The target is a membrane lipoprotein lipid attachment site-containing protein from Serratia, or possibly one domain of it: MRKIILAIVATAIFSGCTTGQLENQKPIFSSHSNKSPEKYTKCLAPKWQDINSTASVIETENGFRITTQGLGALSMATIEPDGAGGSNVNVYAVSRGFNNLWERDAKGCL

The starting binder is a nanobody, numbered sequentially along its chain and not by an antibody scheme: QVQLQESGGGLVQPGGSLRLSCAASGTPVSANIMGWYRQAPGKERELVASIYRSGRTNYAESVEGRFTISRDNVKNTLYLQMNSLKPEDTAMYYCRDEVLGSWGQGTQVTVSS

Predicted structure:
Amino acid sequence: MRKIILAIVATAIFSGCTTGQLENQKPIFSSHSNKSPEKYTKCLAPKWQDINSTASVIETENGFRITTQGLGALSMATIEPDGAGGSNVNVYAVSRGFNNLWERDAKGCL
Amino acid sequence: QVQLQESGGGLVQPGGSLRLSCAASGTPVSANIMGWYRQAPGKERELVASIYRSGRTNYAESVEGRFTISRDNVKNTLYLQMNSLKPEDTAMYYCRDEVLGSWGQGTQVTVSS
Repeated sequence: MRKIILAIVATAIFSGCTTGQLENQKPIFSSHSNKSPEKYTKCLAPKWQDINSTASVIETENGFRITTQGLGALSMATIEPDGAGGSNVNVYAVSRGFNNLWERDAKGCL
Repeated sequence: QVQLQESGGGLVQPGGSLRLSCAASGTPVSANIMGWYRQAPGKERELVASIYRSGRTNYAESVEGRFTISRDNVKNTLYLQMNSLKPEDTAMYYCRDEVLGSWGQGTQVTVSS
């Protein structure tokens, strides 16, 4: 009952995840922006770098990714074209934390 | 590996001041956003102040103008200067590395006449 379900959820957020494993989890934030993927990424990347020095941007076939690293992947944003000049934004993180650092900046760049 | 140790708490009268310190080892205090939190009896732990890598700061409304977060990168220490203390500031105060999720053991601040 309670013990089994809660234990599975706890282990799913265990540290040491790869960016691929993070992407397979539910995003902690999903939204749309009217900014192009380049414009959105230029807003978010410096803000995440102010949180953690490992923040880096990777251009992909489908847009952009921003990742941060610690004992493994800590957070990742995917910023992909919506087909109409804007962006679909997804944020993943090992932990939301007490003040929602990763998603707070992502929301601020919409 | 990352260790945080708070100090500087104590008993103080309303209107008084205290400076809390958080000595860090295993990581520089400038590597990640750092925060001070507090937890009053029967309440949830709440964010009091944050300092970003750039030195940009953020404060809870209840303490803005009275509290100042700072750091000394040479001593590898985070500070919280608390002025104009009120009884509602009574709590256990914790420092935190917001990225790594590390906490200190806490230091008690009691504001009472």

The site has two main parts: target residues Q49 to T54, running from a helix into a loop, and target S95 to W102, running from a loop into a helix. Target L74 contributes from a strand. The nanobody's CDR1 and CDR2 hold the first stretch, while CDR3 and framework residues Y37 and W103 meet the second.

All structures and binding changes here are computational predictions, not observations. Changes name binder residues, and each candidate is compared with the baseline, the best design so far.

S54D+N58D, in CDR2, is predicted to destabilize the complex severely. Binder S54 hydrogen-bonds to target D50, whereas N58 only grazes target R104. The candidate has no reliable pose, but placing one carboxylate beside another at D50 is a plausible cause.

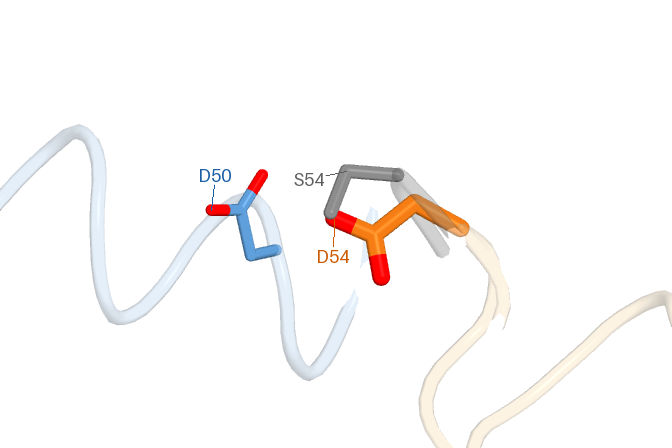
S54D beside target D50, with the old side chain gray, the new one orange and target residues blue. Here and below, any dashes link polar atoms that lie close in one sampled model; the text follows the consensus of the predictions, so the two can differ.

N32F, in CDR1, is predicted to destabilize the complex. Binder N32 hydrogen-bonds to target N52, which a phenyl ring cannot do. The lost polar pairing may be responsible, though the new binding mode is uncertain.

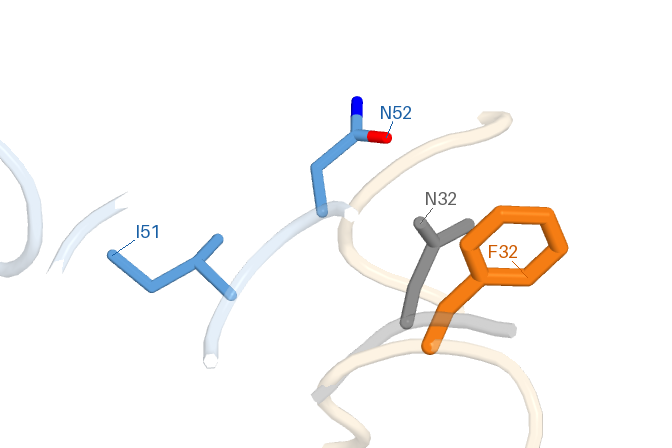
N32F with target I51 and N52.

For Y52R+S54N, the prediction is strong destabilization. Binder Y52 rests against target D50 and I51, and S54 bonds to D50. Arginine might seem suited to an acidic neighbor, but no dependable pose emerges to show what either replacement does.

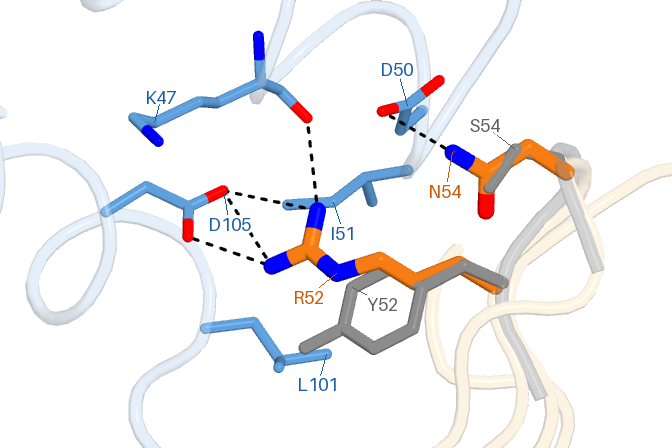
Y52R+S54N among target K47, D50, I51, L101 and D105.

A31Q+R53S is predicted to stabilize the complex and becomes the baseline. In CDR1, alanine makes only glancing contact, while Q31 lies against target T54 and forms a backbone hydrogen bond with target S53. In CDR2, arginine spreads across target Q49 to S53; serine keeps the main-chain bond to target D50 and bonds to the backbones of D50 and I51. A smaller residue may let the chains fit more closely, although the two changes cannot be separated.

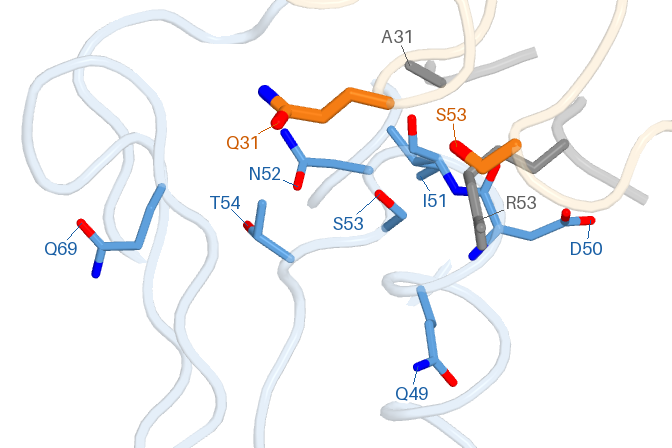
A31Q+R53S along target Q49 to T54.

S30R+Y52F destabilizes the predicted complex. Binder S30 only brushes target S53, and R30 finds no steady partner. Phenylalanine packs against target D50 as tyrosine does, so the contacts leave the loss unexplained.

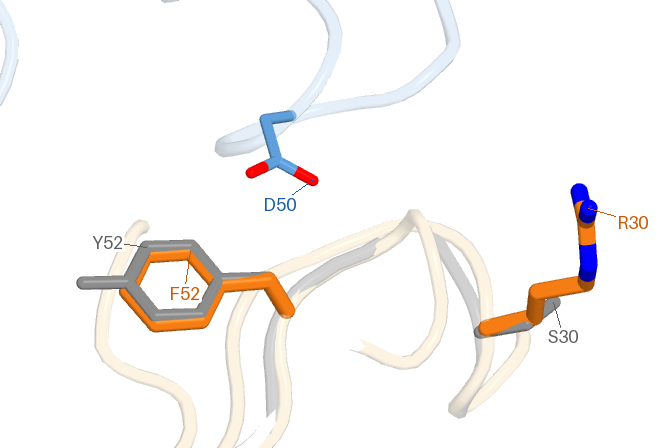
S30R+Y52F near target D50, with the old binder laid onto the new pose.

A large destabilization is predicted for N32E+Y52N. It replaces the amide that bonds to target N52 with a longer, charged group and removes the ring that covers target D50. Either could matter, and the pose is too uncertain to tell.

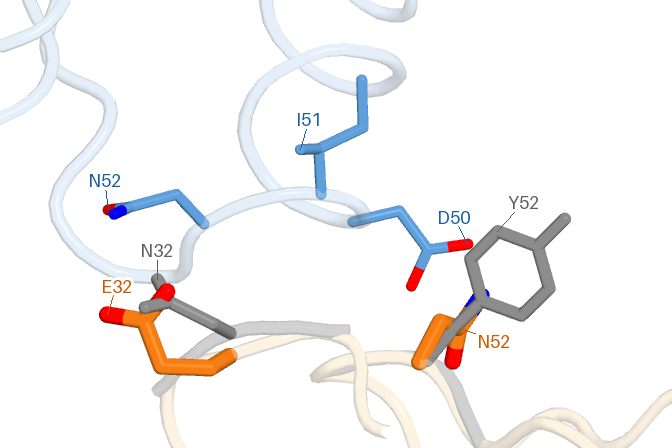
N32E+Y52N with target D50, I51 and N52, the variant laid onto the baseline pose.

Y52K+E98F is predicted to destabilize the complex. Lysine still packs against target D50, but forms no salt bridge, and binder S54 loses its backbone bond to that residue. In CDR3, the new phenylalanine packs against target F98, which the glutamate scarcely reaches. That added hydrophobic contact is apparently not enough.

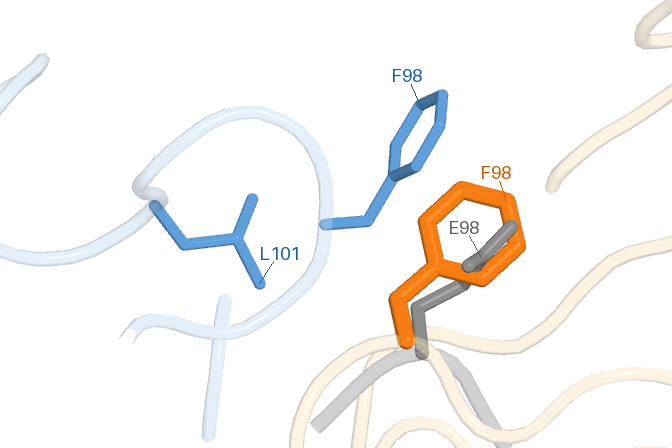
E98F with target F98 and L101.

N32L on its own is predicted to destabilize the complex sharply, leaving no trustworthy pose. Leucine is close to asparagine in size but cannot hydrogen-bond to target N52 through its side chain. Together with the phenylalanine and glutamate candidates, this suggests a need for a compact, neutral, polar group.

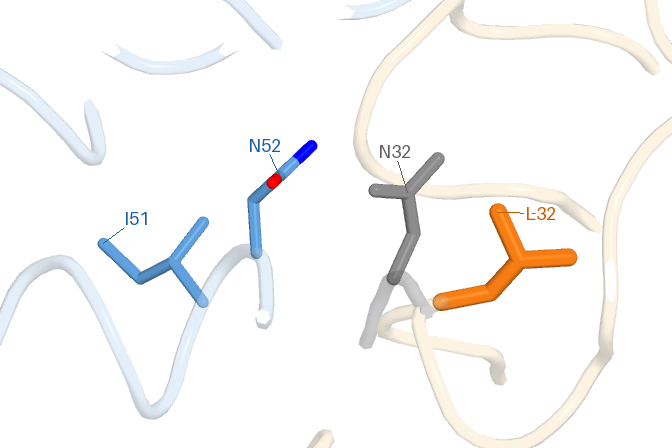
N32L with target I51 and N52, the variant laid onto the baseline pose.

I33A, in CDR1, is predicted to stabilize the complex and is carried forward. Alanine preserves both the backbone bond and the packing with target I51. Elsewhere a few packing contacts go, while binder Y37 gains a hydrogen bond to target N99 and binder R96 gains one to the backbone of target F98. A methyl group seems sufficient here, and trimming the bulk may let the interface settle.

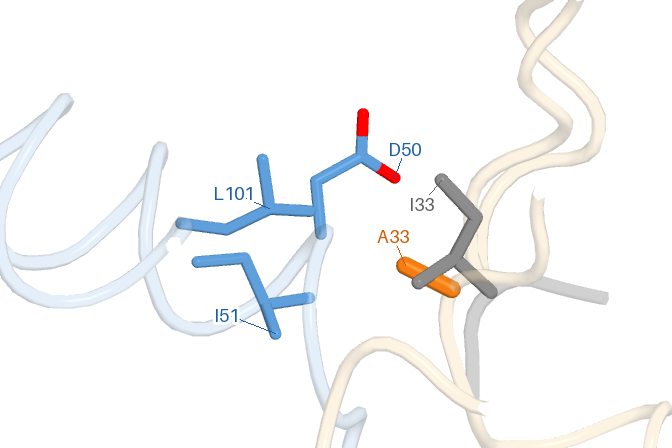
I33A with target D50, I51 and L101.

With R96H, in CDR3, the model predicts stabilization, and the baseline advances. Arginine bonds to the backbones of target F98 and N99. Histidine keeps the F98 bond and also packs against that residue, while binder E98 picks up the N99 backbone. Although a few other contacts are lost, a ring that both packs and hydrogen-bonds appears to suit this loop.

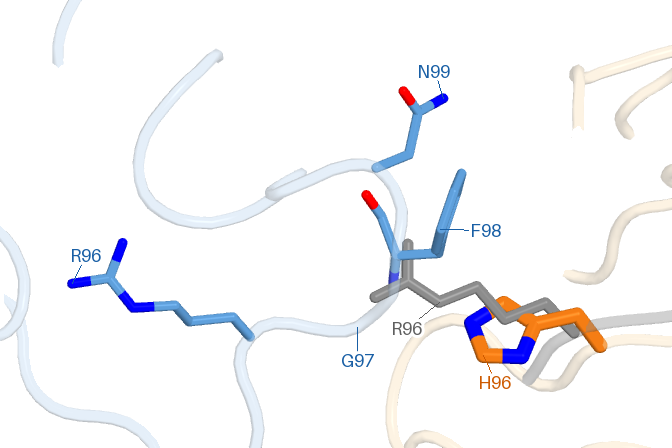
R96H beside the target loop from R96 to N99.

Q31E+S53R is predicted to destabilize the complex greatly. Glutamate loses the glutamine's contacts with target S53 and T54. Arginine again spreads over target Q49 to S53, yet binder Y37 and H96 both lose hold of target F98. Extra contact on one side may come at the expense of the other.

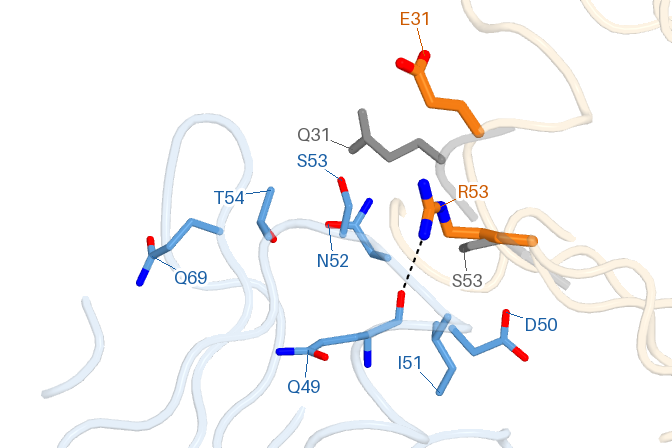
Q31E+S53R along target Q49 to T54.

For S53G+E98F, the computed destabilization is large. Glycine retains only the main-chain bond to target D50, giving up serine's packing and other bonds. Phenylalanine still touches target L101 but loses the bond to the target N99 backbone, and binder H96 disengages from target F98. Both parts of the site are disturbed, so neither change can be blamed alone.

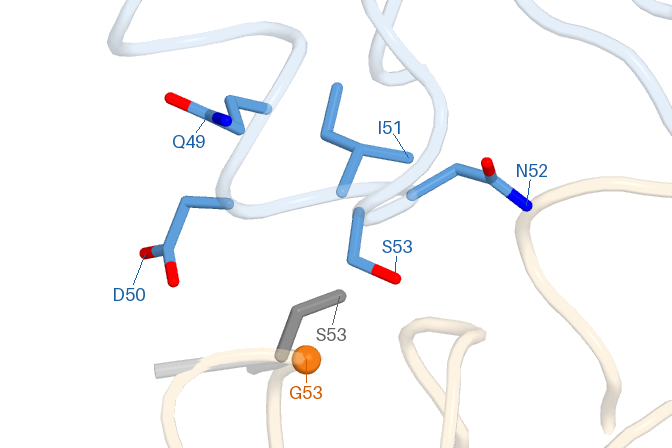
S53G beside target Q49 to S53.

H96L is predicted to destabilize the complex. Leucine packs against target F98 but cannot supply histidine's hydrogen bond to its backbone, and binder A33 and E98 lose packing as well. Hydrophobic contact alone seems a poor substitute at this position.

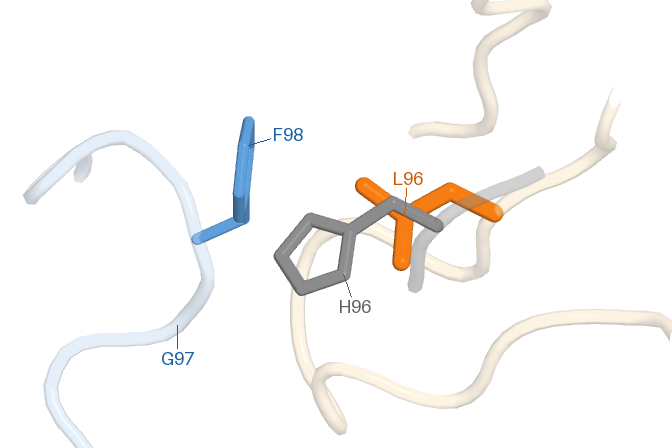
H96L with target G97 and F98.

S53A+L100Y stabilizes the predicted complex and becomes the baseline. Alanine keeps the main-chain bond to target D50 and the packing against target D50 and S53, suggesting that the hydroxyl is dispensable. In CDR3, tyrosine packs against target L74, which leucine hardly reaches. The larger ring may fill space there, but the credit belongs to the pair.

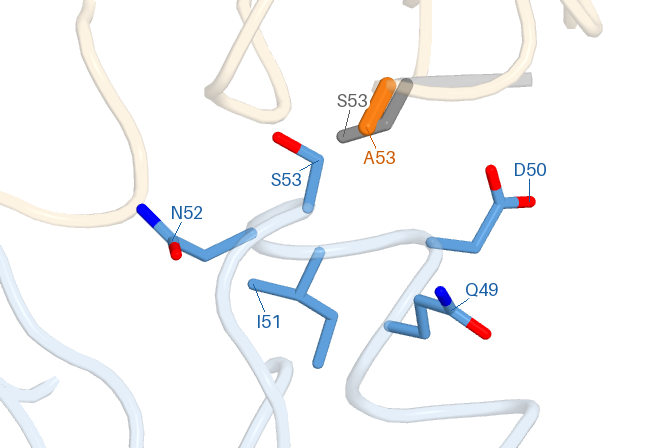
S53A beside target Q49 to S53.

Y52V+V99T brings a large predicted destabilization. Binder V99, in CDR3, sits against target I51, L74 and W102; threonine keeps W102 and touches target N52 but loses the other two. A hydroxyl probably suits that hydrophobic patch poorly. Valine at binder position 52 still meets target D50, though binder A53 and S54 each lose a contact with it.

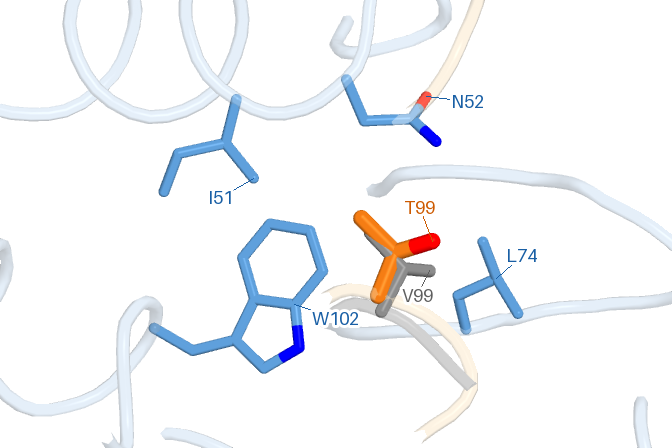
V99T with target I51, N52, L74 and W102.

A53R+H96R is predicted to destabilize the complex heavily. Binder R53 regains its broad contact with target Q49 to S53, but binder R96 only skims the target loop, losing histidine's bond and packing with F98. Binder Q31 and E98 also lose hydrogen bonds to the target backbone. The long side chains may keep the two surfaces from seating together.

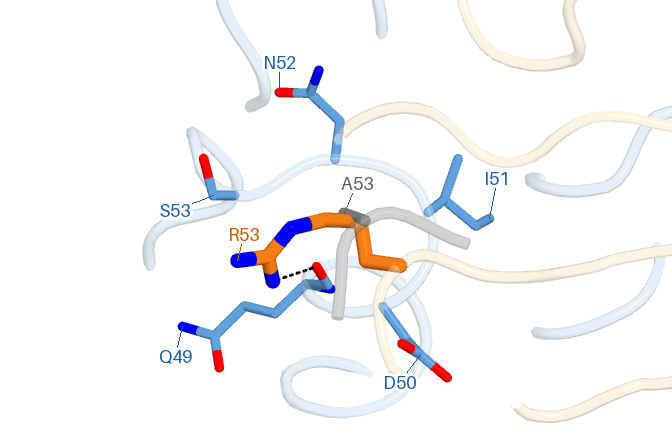
A53R beside target Q49 to S53.

The best design carries A31Q+I33A+R53A+R96H+L100Y. It has a confidently modelled interface and is predicted to form a much more stable complex than the starting nanobody: QVQLQESGGGLVQPGGSLRLSCAASGTPVSQNAMGWYRQAPGKERELVASIYASGRTNYAESVEGRFTISRDNVKNTLYLQMNSLKPEDTAMYYCHDEVYGSWGQGTQVTVSS

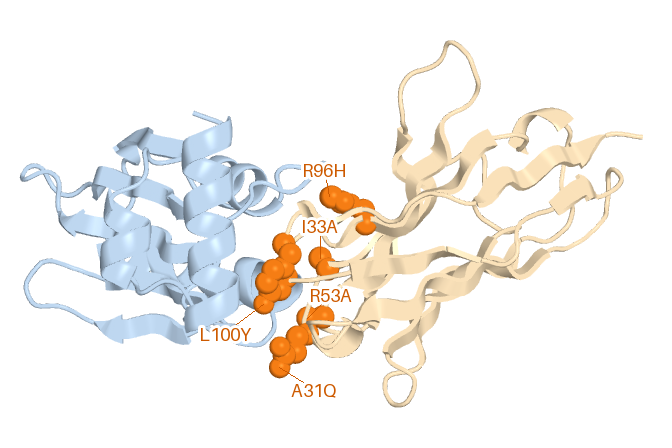
The whole final complex, with the target pale blue, the binder pale orange and the side chains that differ from the start as orange spheres.

Along target D50 to S53, the predictions favor close backbone pairing through binder positions 31, 33 and 53, with glutamine at 31 and small side chains at the other two. They favor asparagine at binder 32 to bond with target N52, and around target D50 they keep binder Y52, the S54 hydrogen bond and the R56 salt bridge. At target F98, they favor histidine at binder 96 for both packing and hydrogen bonding, supported by Y37 and W103, with binder E98 bonding to the adjacent target backbone. Binder V99 and Y100 cover the hydrophobic patch around target L74.

The clearest things to avoid are hydrophobic replacements at binder 32, and leucine or arginine in place of H96. On the weaker evidence of paired changes, the predictions also disfavor replacing binder Y52, acids at 31, 32 or 54, arginine or glycine at 53, phenylalanine at 98 and threonine at 99.